# Designing a minibinder for a single-stranded DNA-binding protein

The target is the single-stranded DNA-binding protein from Bacteroidota.

Target sequence: MKIAVEKGQDKAFLPDGRHTVTITHIDEGTSEYKGVPFFAARFENEDGFVNQRFYLSPGGMPIIIALCEAVGIEPKEGQDIDTKQLIGKEVSVEVGDYTYNNPEDGNERTLKQASNFESPVD

Starting binder sequence: SITDKTIAKKLNEALANDPDLKGFKAEIAVENGNNGDDPDWLALNIYVKRKGSKTILFEVDVEIGVDPTDTDEQILQKLADKFIEKLKKKAQ

Predicted starting complex, target first:
């Protein structure tokens, strides 16, 4: 069996906590299961990296707006956001656990996320 | 419950049970798909490396639906099945 080797990556995942990072890459796509457009950002610094998708949906738009404001881009109603403008921007991000509850069956899921985007702190 | 650890265990068991994939190890990168706490699906970013190596060969994005009647094991099996399917597409 042949395996196509993609670009190797030797950085570790960021540990839990708050980090000042740079957005180094943006990919765009559509959710396979939900069919919702998204972009994915890579946040990294010397200590490591984390990836996060941002969905263009009613639940996702406030998160996208918060990211834009944190990097110094002021989103305006009726204006398109060019996600390429995010590349090179610094941002403070929190990496940590988020617990999901399914109220219909009581199942819990605890997965790491990048969240709580803020302007970098001096 | 479903955690990064139980998912990683399940994915690595699936790799070990496949004769074409048993030389690989999976690590969960970050959950990718939280749009306002929608509980009816999961989206994961998974990194694949050779056992004993630090080099990530590629990443696999996995998405599954979560039904109200799914048990934890059913959810884990859905994740593993989709992961193996997508990994084999990349390994062609």
């Amino acid at each position: 069996m042949k395996i196509a080797v993609e670009k190797g990556q030797d950085k570790a995942f960021l540990p839990d906590g708050r980090h000042t990072v740079t957005i180094t890459h943006i990919d765009e796509g559509t959710s396979e299961y939900k069919g919702v457009p998204f972009f994915a950002a890579r946040f990294e610094n010397e200590d490591g990296f984390v990836n996060q998708r941002f969905y263009l949906s009613p639940g996702g738009m406030p998160i996208i707006i918060a990211l834009c404001e944190a990097v110094g881009i002021e989103p305006k109603e009726g204006q398109d956001i060019d996600t390429k403008q995010l590349i090179g921007k610094e941002v403070s991000v929190e990496v940590g656990d988020y617990t999901y509850n399914n109220p219909e069956d009581g199942n819990e899921r605890t997965l790491k996320q990048a969240s709580n985007f803020e302007s970098p702190v001096d | 419950s479903i955690t990064d650890k139980t998912i990683a265990k399940k994915l690595n068991e699936a790799l070990a049970n496949d004769p074409d994939l048993k030389g690989f190890k999976a690590e969960i990168a970050v959950e990718n798909g939280n749009n306002g706490d929608d509980p009816d699906w999961l989206a994961l970013n998974i990194y694949v490396k050779r056992k004993g190596s630090k080099t990530i060969l590629f990443e696999v994005d996995v998405e599954i639906g979560v039904d109200p009647t799914d048990t934890d094991e059913q959810i884990l099996q859905k994740l593993a099945d989709k992961f193996i399917e997508k990994l084999k597409k990349k390994a062609q």

Every structure and outcome here is a model's prediction, and none has been checked by experiment.

## Trial 1: A29R+P39D

Binder A29 rests against target F13, while binder P39 touches target N102 and forms a backbone hydrogen bond to R109. What happens when they become arginine and aspartate?

Predicted affinity is higher, and this design becomes the baseline. Binder R29 still rests on target F13, and D39 only grazes target R109. The contacts do not explain the gain, and neither mutation can be credited alone.

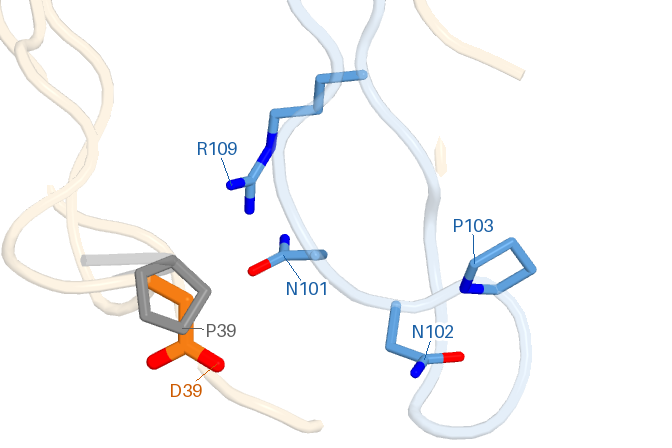
P39D near target N102 and R109, with the old side chain in gray, the new one in orange and target residues in blue. In every panel, a dashed line is a polar contact in that particular model; the discussion ignores those that don't recur across predictions.

## Trial 2: N32H+G33T+W41M

Binder N32 hydrogen-bonds to target Y100, Q113 and the K112 backbone, G33 bonds to target Y55, and W41 lies against target Y33, K34 and Y55. How do histidine, threonine and methionine compare?

They score below the baseline and are dropped. Binder H32 keeps the bond to target Y100 and adds one to Q52, but loses those to Q113 and K112. T33 touches target Y55, and M41 keeps the tryptophan's neighbors. The lost bonds or methionine's smaller surface may be responsible.

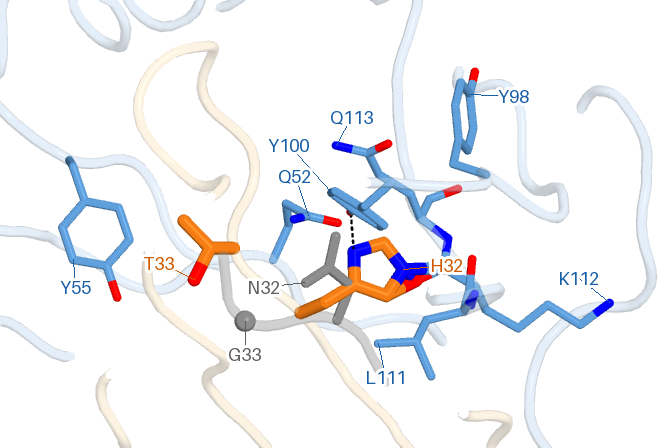
N32H+G33T with target Y55, Y100, K112 and Q113.

## Trial 3: E59Q+E63Y

In the binder's third strand, E59 hydrogen-bonds to target Q9. Binder E63 bonds to target S31 and the E32 and Y33 backbone, and forms a salt bridge with R53. What if both lose their charge?

The variant scores far below the baseline and is discarded. It cannot be placed reliably on the target, so its contacts are unknown. Plausibly, a bulky, neutral tyrosine cannot reproduce the carboxylate's network.

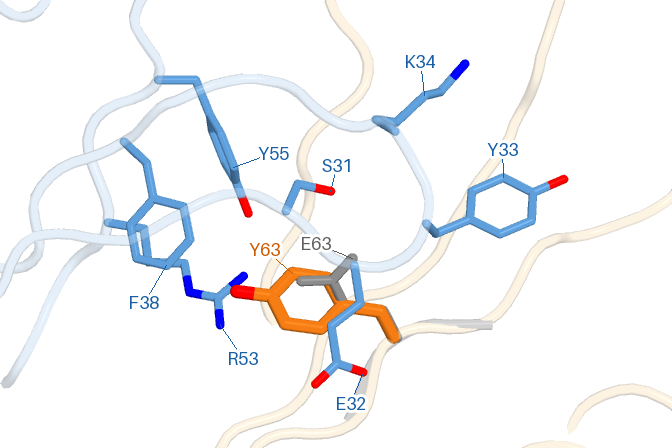
E63Y laid onto the earlier design's pose, near target S31, E32, Y33 and R53.

## Trial 4: D39Y+E63K+D72H

Binder D39 and D72 brush target R109 and N107, respectively, and E63 pairs with target R53. What comes of replacing all three acids?

Predicted affinity is far lower, with no dependable model of the complex, and the baseline stays. Lysine would put a positive charge beside target R53, so repulsion is a likely contributor.

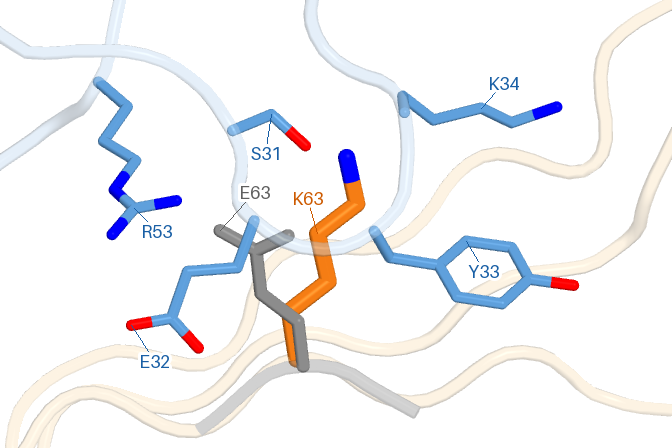
E63K overlaid on the earlier design's pose, with target E32, K34 and R53.

## Trial 5: V30I+D61E

Binder V30 grazes target K112, and D61 forms a salt bridge with target R53. Does one more carbon in each of these strand residues matter?

It does: the pair scores above the baseline and is carried forward. Binder I30 lightly touches target L111 and K112, and E61 keeps the salt bridge. The longer acid may meet the arginine at a better angle, and glutamate generally suits strands better than aspartate, but I30 could also contribute.

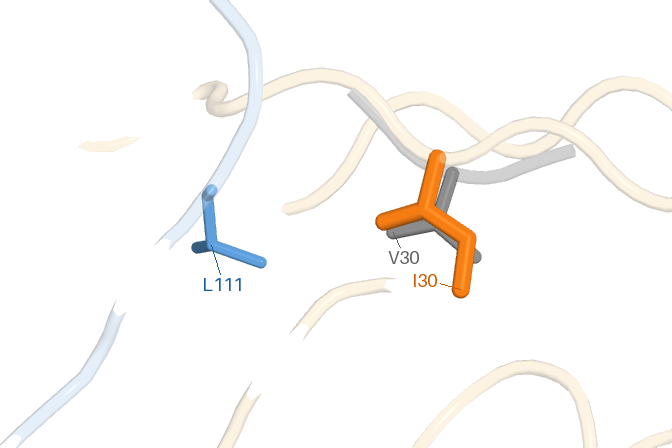
V30I beside target L111.

## Trial 6: G33E+D37E+E59Q

Binder G33 makes a backbone hydrogen bond to target Y55, D37 skims target G59 and G60, and E59 sits near the like-charged target E6. What do two loop glutamates and a strand glutamine do?

They give higher predicted affinity, and all three join the baseline. Binder E33 keeps the backbone bond and adds a salt bridge to target R53. E37 lies against target Y55 and hydrogen-bonds to S57, while Q59 removes a negative charge near target E6. Any of these could outweigh the loss of binder D38's salt bridge to target K34.

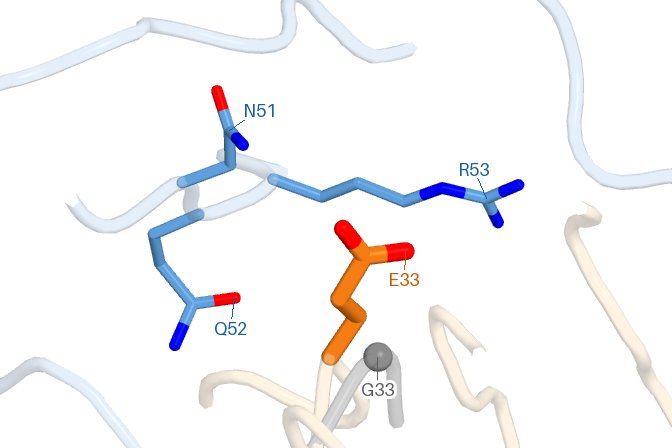
G33E with target N51, Q52 and R53.

## Trial 7: R29V+K82N

Binder R29 rests on target F13 and bonds to the L14 backbone, while K82, in the binder's second helix, has no steady partner. How do valine and asparagine fare?

Predicted affinity is essentially unchanged, so the baseline stands. Binder V29 still touches target F13 but lacks the bond to L14, which suggests that this bond is dispensable.

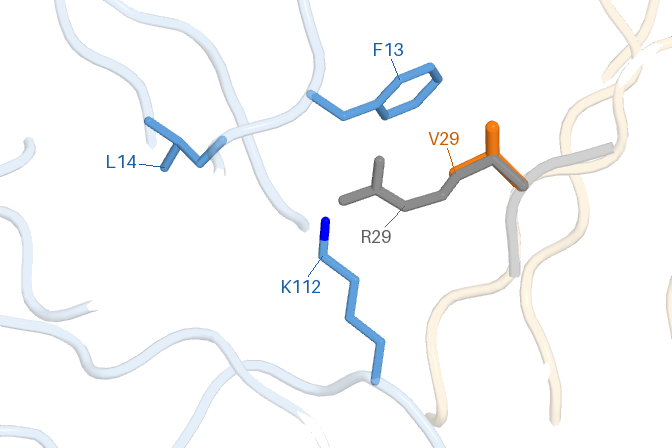
R29V with target F13, L14 and K112.

## Trial 8: D4A+E33D+F58Y

Binder D4 bonds to the target K112 backbone near the like-charged D97, E33 pairs with target R53, and F58 leans on target I3. What follows from shortening the first two and adding a hydroxyl to the third?

The design scores below the baseline and is set aside. Binder A4 makes a backbone bond with target T110 instead, D33 retains the salt bridge, and Y58 hardly reaches target I3. Looser hydrophobic packing or the missing bond to target K112 could account for the drop.

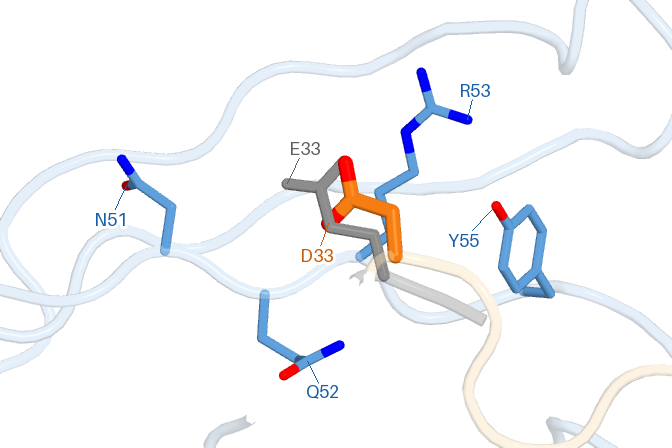
E33D with target Q52, R53 and Y55.

## Trial 9: D4L+A43K

Binder D4, in the first helix, bonds to the target K112 backbone, and A43, in the second strand, just reaches target R53 and Y55. What if they become leucine and lysine?

Predicted affinity is much lower, and neither mutation is kept. No trustworthy pose emerges. Leucine's side chain cannot hydrogen-bond, and lysine may crowd and repel target R53.

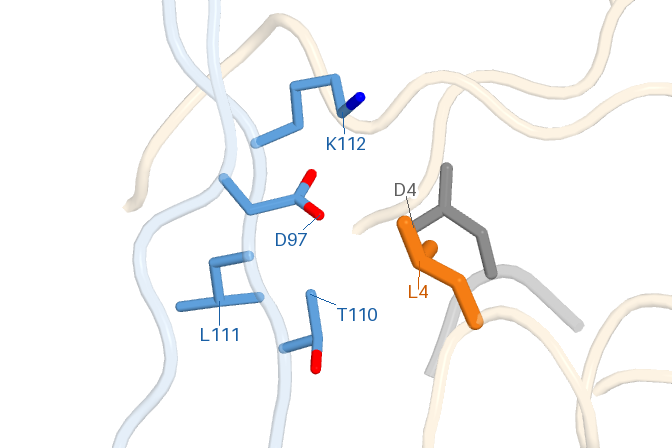
D4L near target D97, L111 and K112.

## Trial 10: R29N+N35F+W41F

Binder R29 contacts target F13 and L14, N35 bonds to the target R53 backbone, and W41 covers target S31, Y33, K34 and Y55. What is the effect of an asparagine and two phenylalanines?

The result falls far below the baseline, which is retained. Binder N29 keeps only target F13. F35 touches target Q52, I63, Q113 and S115 but loses the hydrogen bond, and F41 gives up target S31 and Y55. Binder E33 also loses its salt bridge, suggesting that the loop shifts unfavorably.

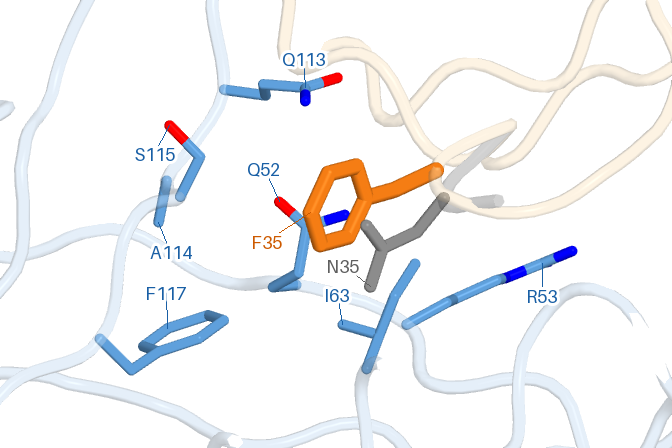
N35F among target Q52, R53, I63, Q113 and S115.

## Trial 11: R29M+E63M

Binder R29 meets target F13 and L14, while E63 bonds to target R53 and the E32 and Y33 backbone. How does methionine perform at both positions?

With predicted affinity far lower, the pair is dropped. Binder M29 stays on target F13, and M63 still lies against target S31, E32 and Y33, but their polar bonds are gone. Since position 29 tolerates valine in trial 7, the missing carboxylate is the likelier cause.

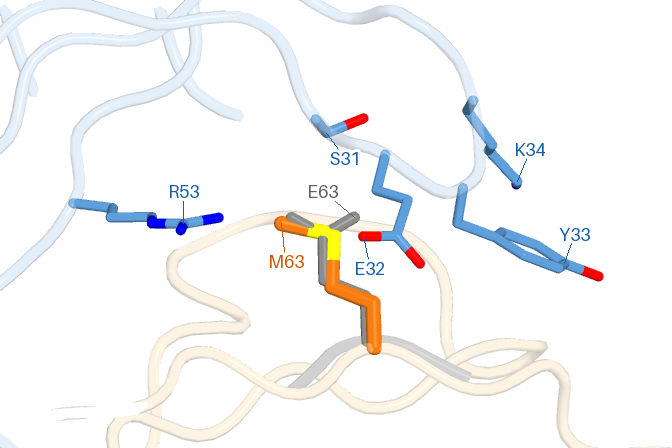
E63M with target S31, E32, Y33 and R53.

## Trial 12: L21Y+E63Y

Binder L21 touches target M1, and E63 links target R53 with E32 and Y33. What if both become tyrosine?

This scores far below the baseline and is not kept. Its placement on the target is uncertain. E63Y is shared with trial 3, which points toward that mutation without isolating it.

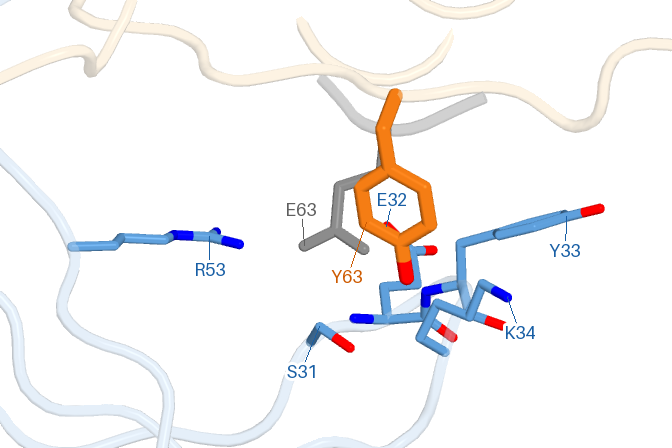
E63Y superimposed on the earlier design's pose, beside target E32, Y33 and R53.

## Trial 13: T3W+L42E

Binder T3 skims target T110 and L111, and L42 lies against target R109. How does the design respond to a large ring and a new acid?

Predicted affinity is far lower, leaving the baseline in place. The complex cannot be modelled with confidence. Glutamate might pair with target R109, but that arginine may instead need leucine's nonpolar surface, or the tryptophan may not fit.

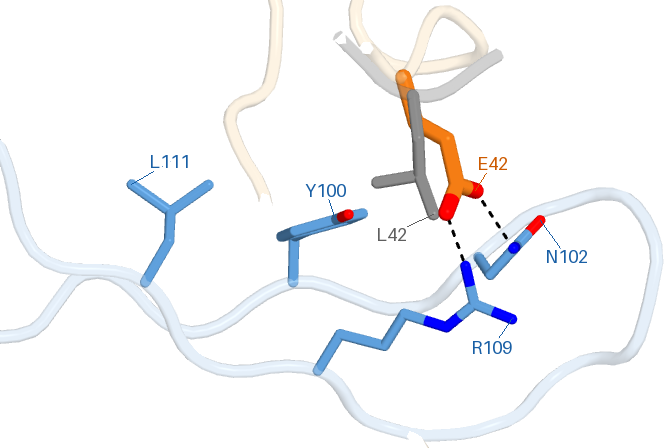
L42E near target Y100, R109 and L111.

## Trial 14: D39E+E63D

Binder D39 makes a backbone bond to target R109, and E63 engages target S31, E32, Y33 and R53. What happens when the two acids trade lengths?

The swap scores below the baseline and is left behind. Binder E39 adds contacts with target Y100 and N102. D63 keeps the salt bridge and bonds to target S31 and the E32 backbone, but no longer to Y33. Retaining the charge may limit the damage, while the shorter reach may still cost something.

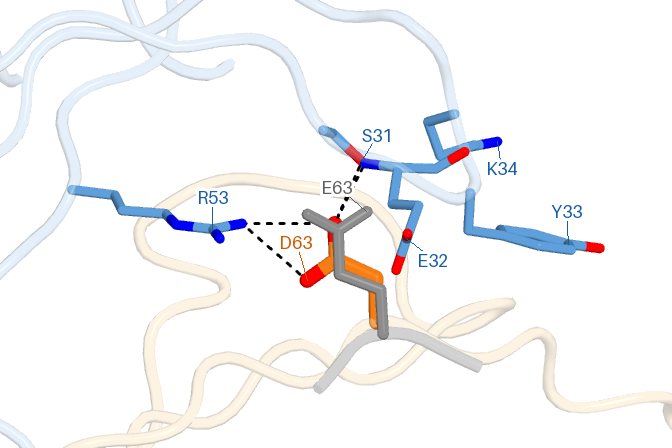
E63D with target S31, E32, Y33 and R53.

## Trial 15: D40E+A43E+E63T

Binder D40 and E63 form salt bridges with target K34 and R53, respectively, and A43 brushes target R53 and Y55. What does lengthening one acid, adding another and removing a third do?

It leaves predicted affinity far lower, with no reliable pose, so the baseline holds. Threonine probably cannot maintain binder E63's bonds, and E43 may crowd the site rather than compensate.

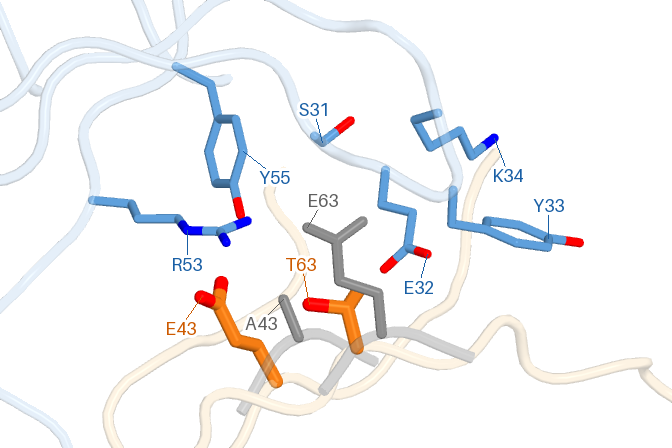
A43E+E63T laid onto the earlier design's pose, near target Y33, R53 and Y55.

## Trial 16: E31A+W41M+E61D

Binder E31 touches target V50 and bonds to the N51 backbone, W41 spans target S31, Y33, K34 and Y55, and E61 pairs with target R53. How do three smaller residues compare?

They score far below the baseline and are discarded. Binder A31 loses its hydrogen bond, M41 reaches only target Y33 and K34, and D61 keeps the salt bridge. As in trial 10, losing tryptophan's broad coverage may contribute.

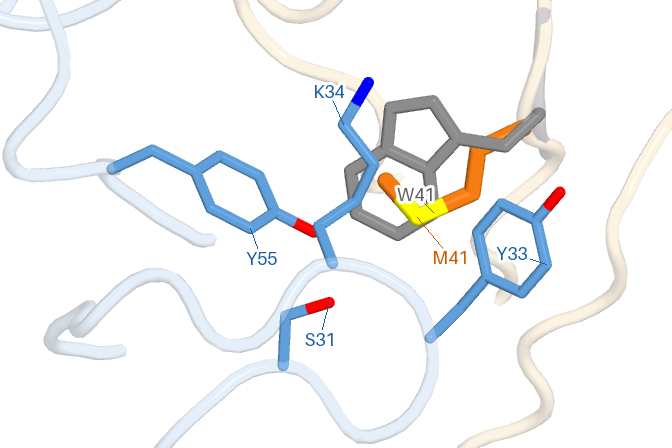
W41M with target S31, Y33, K34 and Y55.

## Trial 17: E31Q+D39Y+E61N

Binder E31 bonds to the target N51 backbone, D39 to target R109, and E61 to target R53. What if all three turn neutral?

Predicted affinity is much lower, and the baseline remains. Binder Q31 and Y39 keep those bonds and gain contacts, including target Q52 and Y100, respectively, but N61 scarcely meets target R53. The extra contacts apparently cannot offset the lost charges and salt bridge.

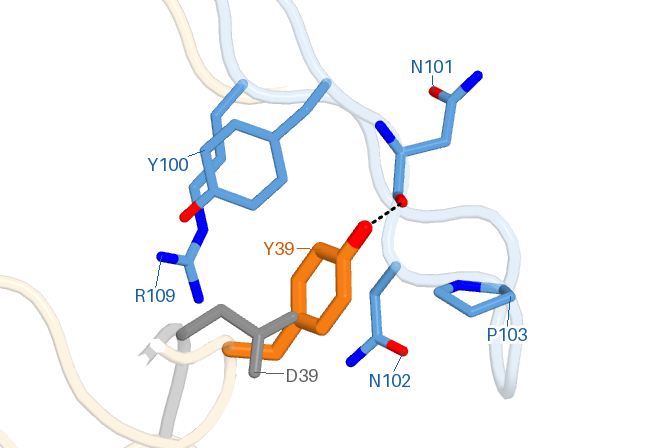
D39Y with target Y100, N101, N102 and R109.

## What does this target want from a binder?

The best design carries A29R+V30I+G33E+D37E+P39D+E59Q+D61E, from trials 1, 5 and 6, and its predicted affinity is far higher than the starting binder's.

Final binder sequence: SITDKTIAKKLNEALANDPDLKGFKAEIRIENENNGEDDDWLALNIYVKRKGSKTILFQVEVEIGVDPTDTDEQILQKLADKFIEKLKKKAQ

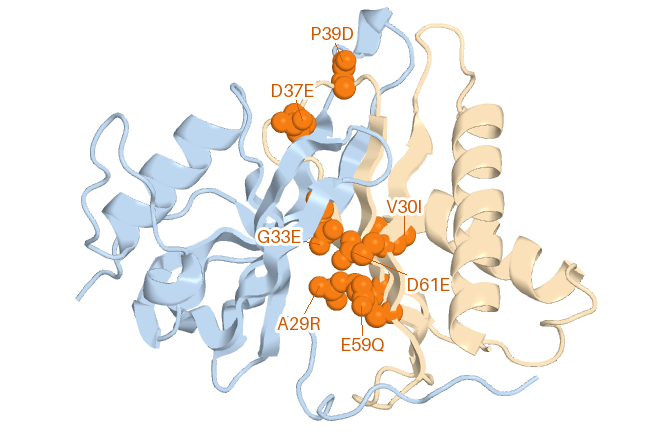
The final complex, with the target in pale blue, the binder in pale orange and side chains that differ from the start as orange spheres.

The predictions favor glutamates at binder positions 33, 61 and 63, surrounding target R53. Mutations always come in groups here, so individual roles are inferred. The case is strongest for binder E63, which also bonds to the target backbone: every variant without an acid there scores far lower.

They also favor a broad aromatic at binder W41 against target Y33 and Y55, and nonpolar side chains at binder L42 and F58. Binder D4, E31, N32, N35 and E37 supply hydrogen bonds, while position 29 appears to accept arginine or valine against target F13.

The models argue against positive charges near target R53, shrinking binder W41, shortening or neutralizing the glutamate cluster, and trading polar bonds for extra bulk.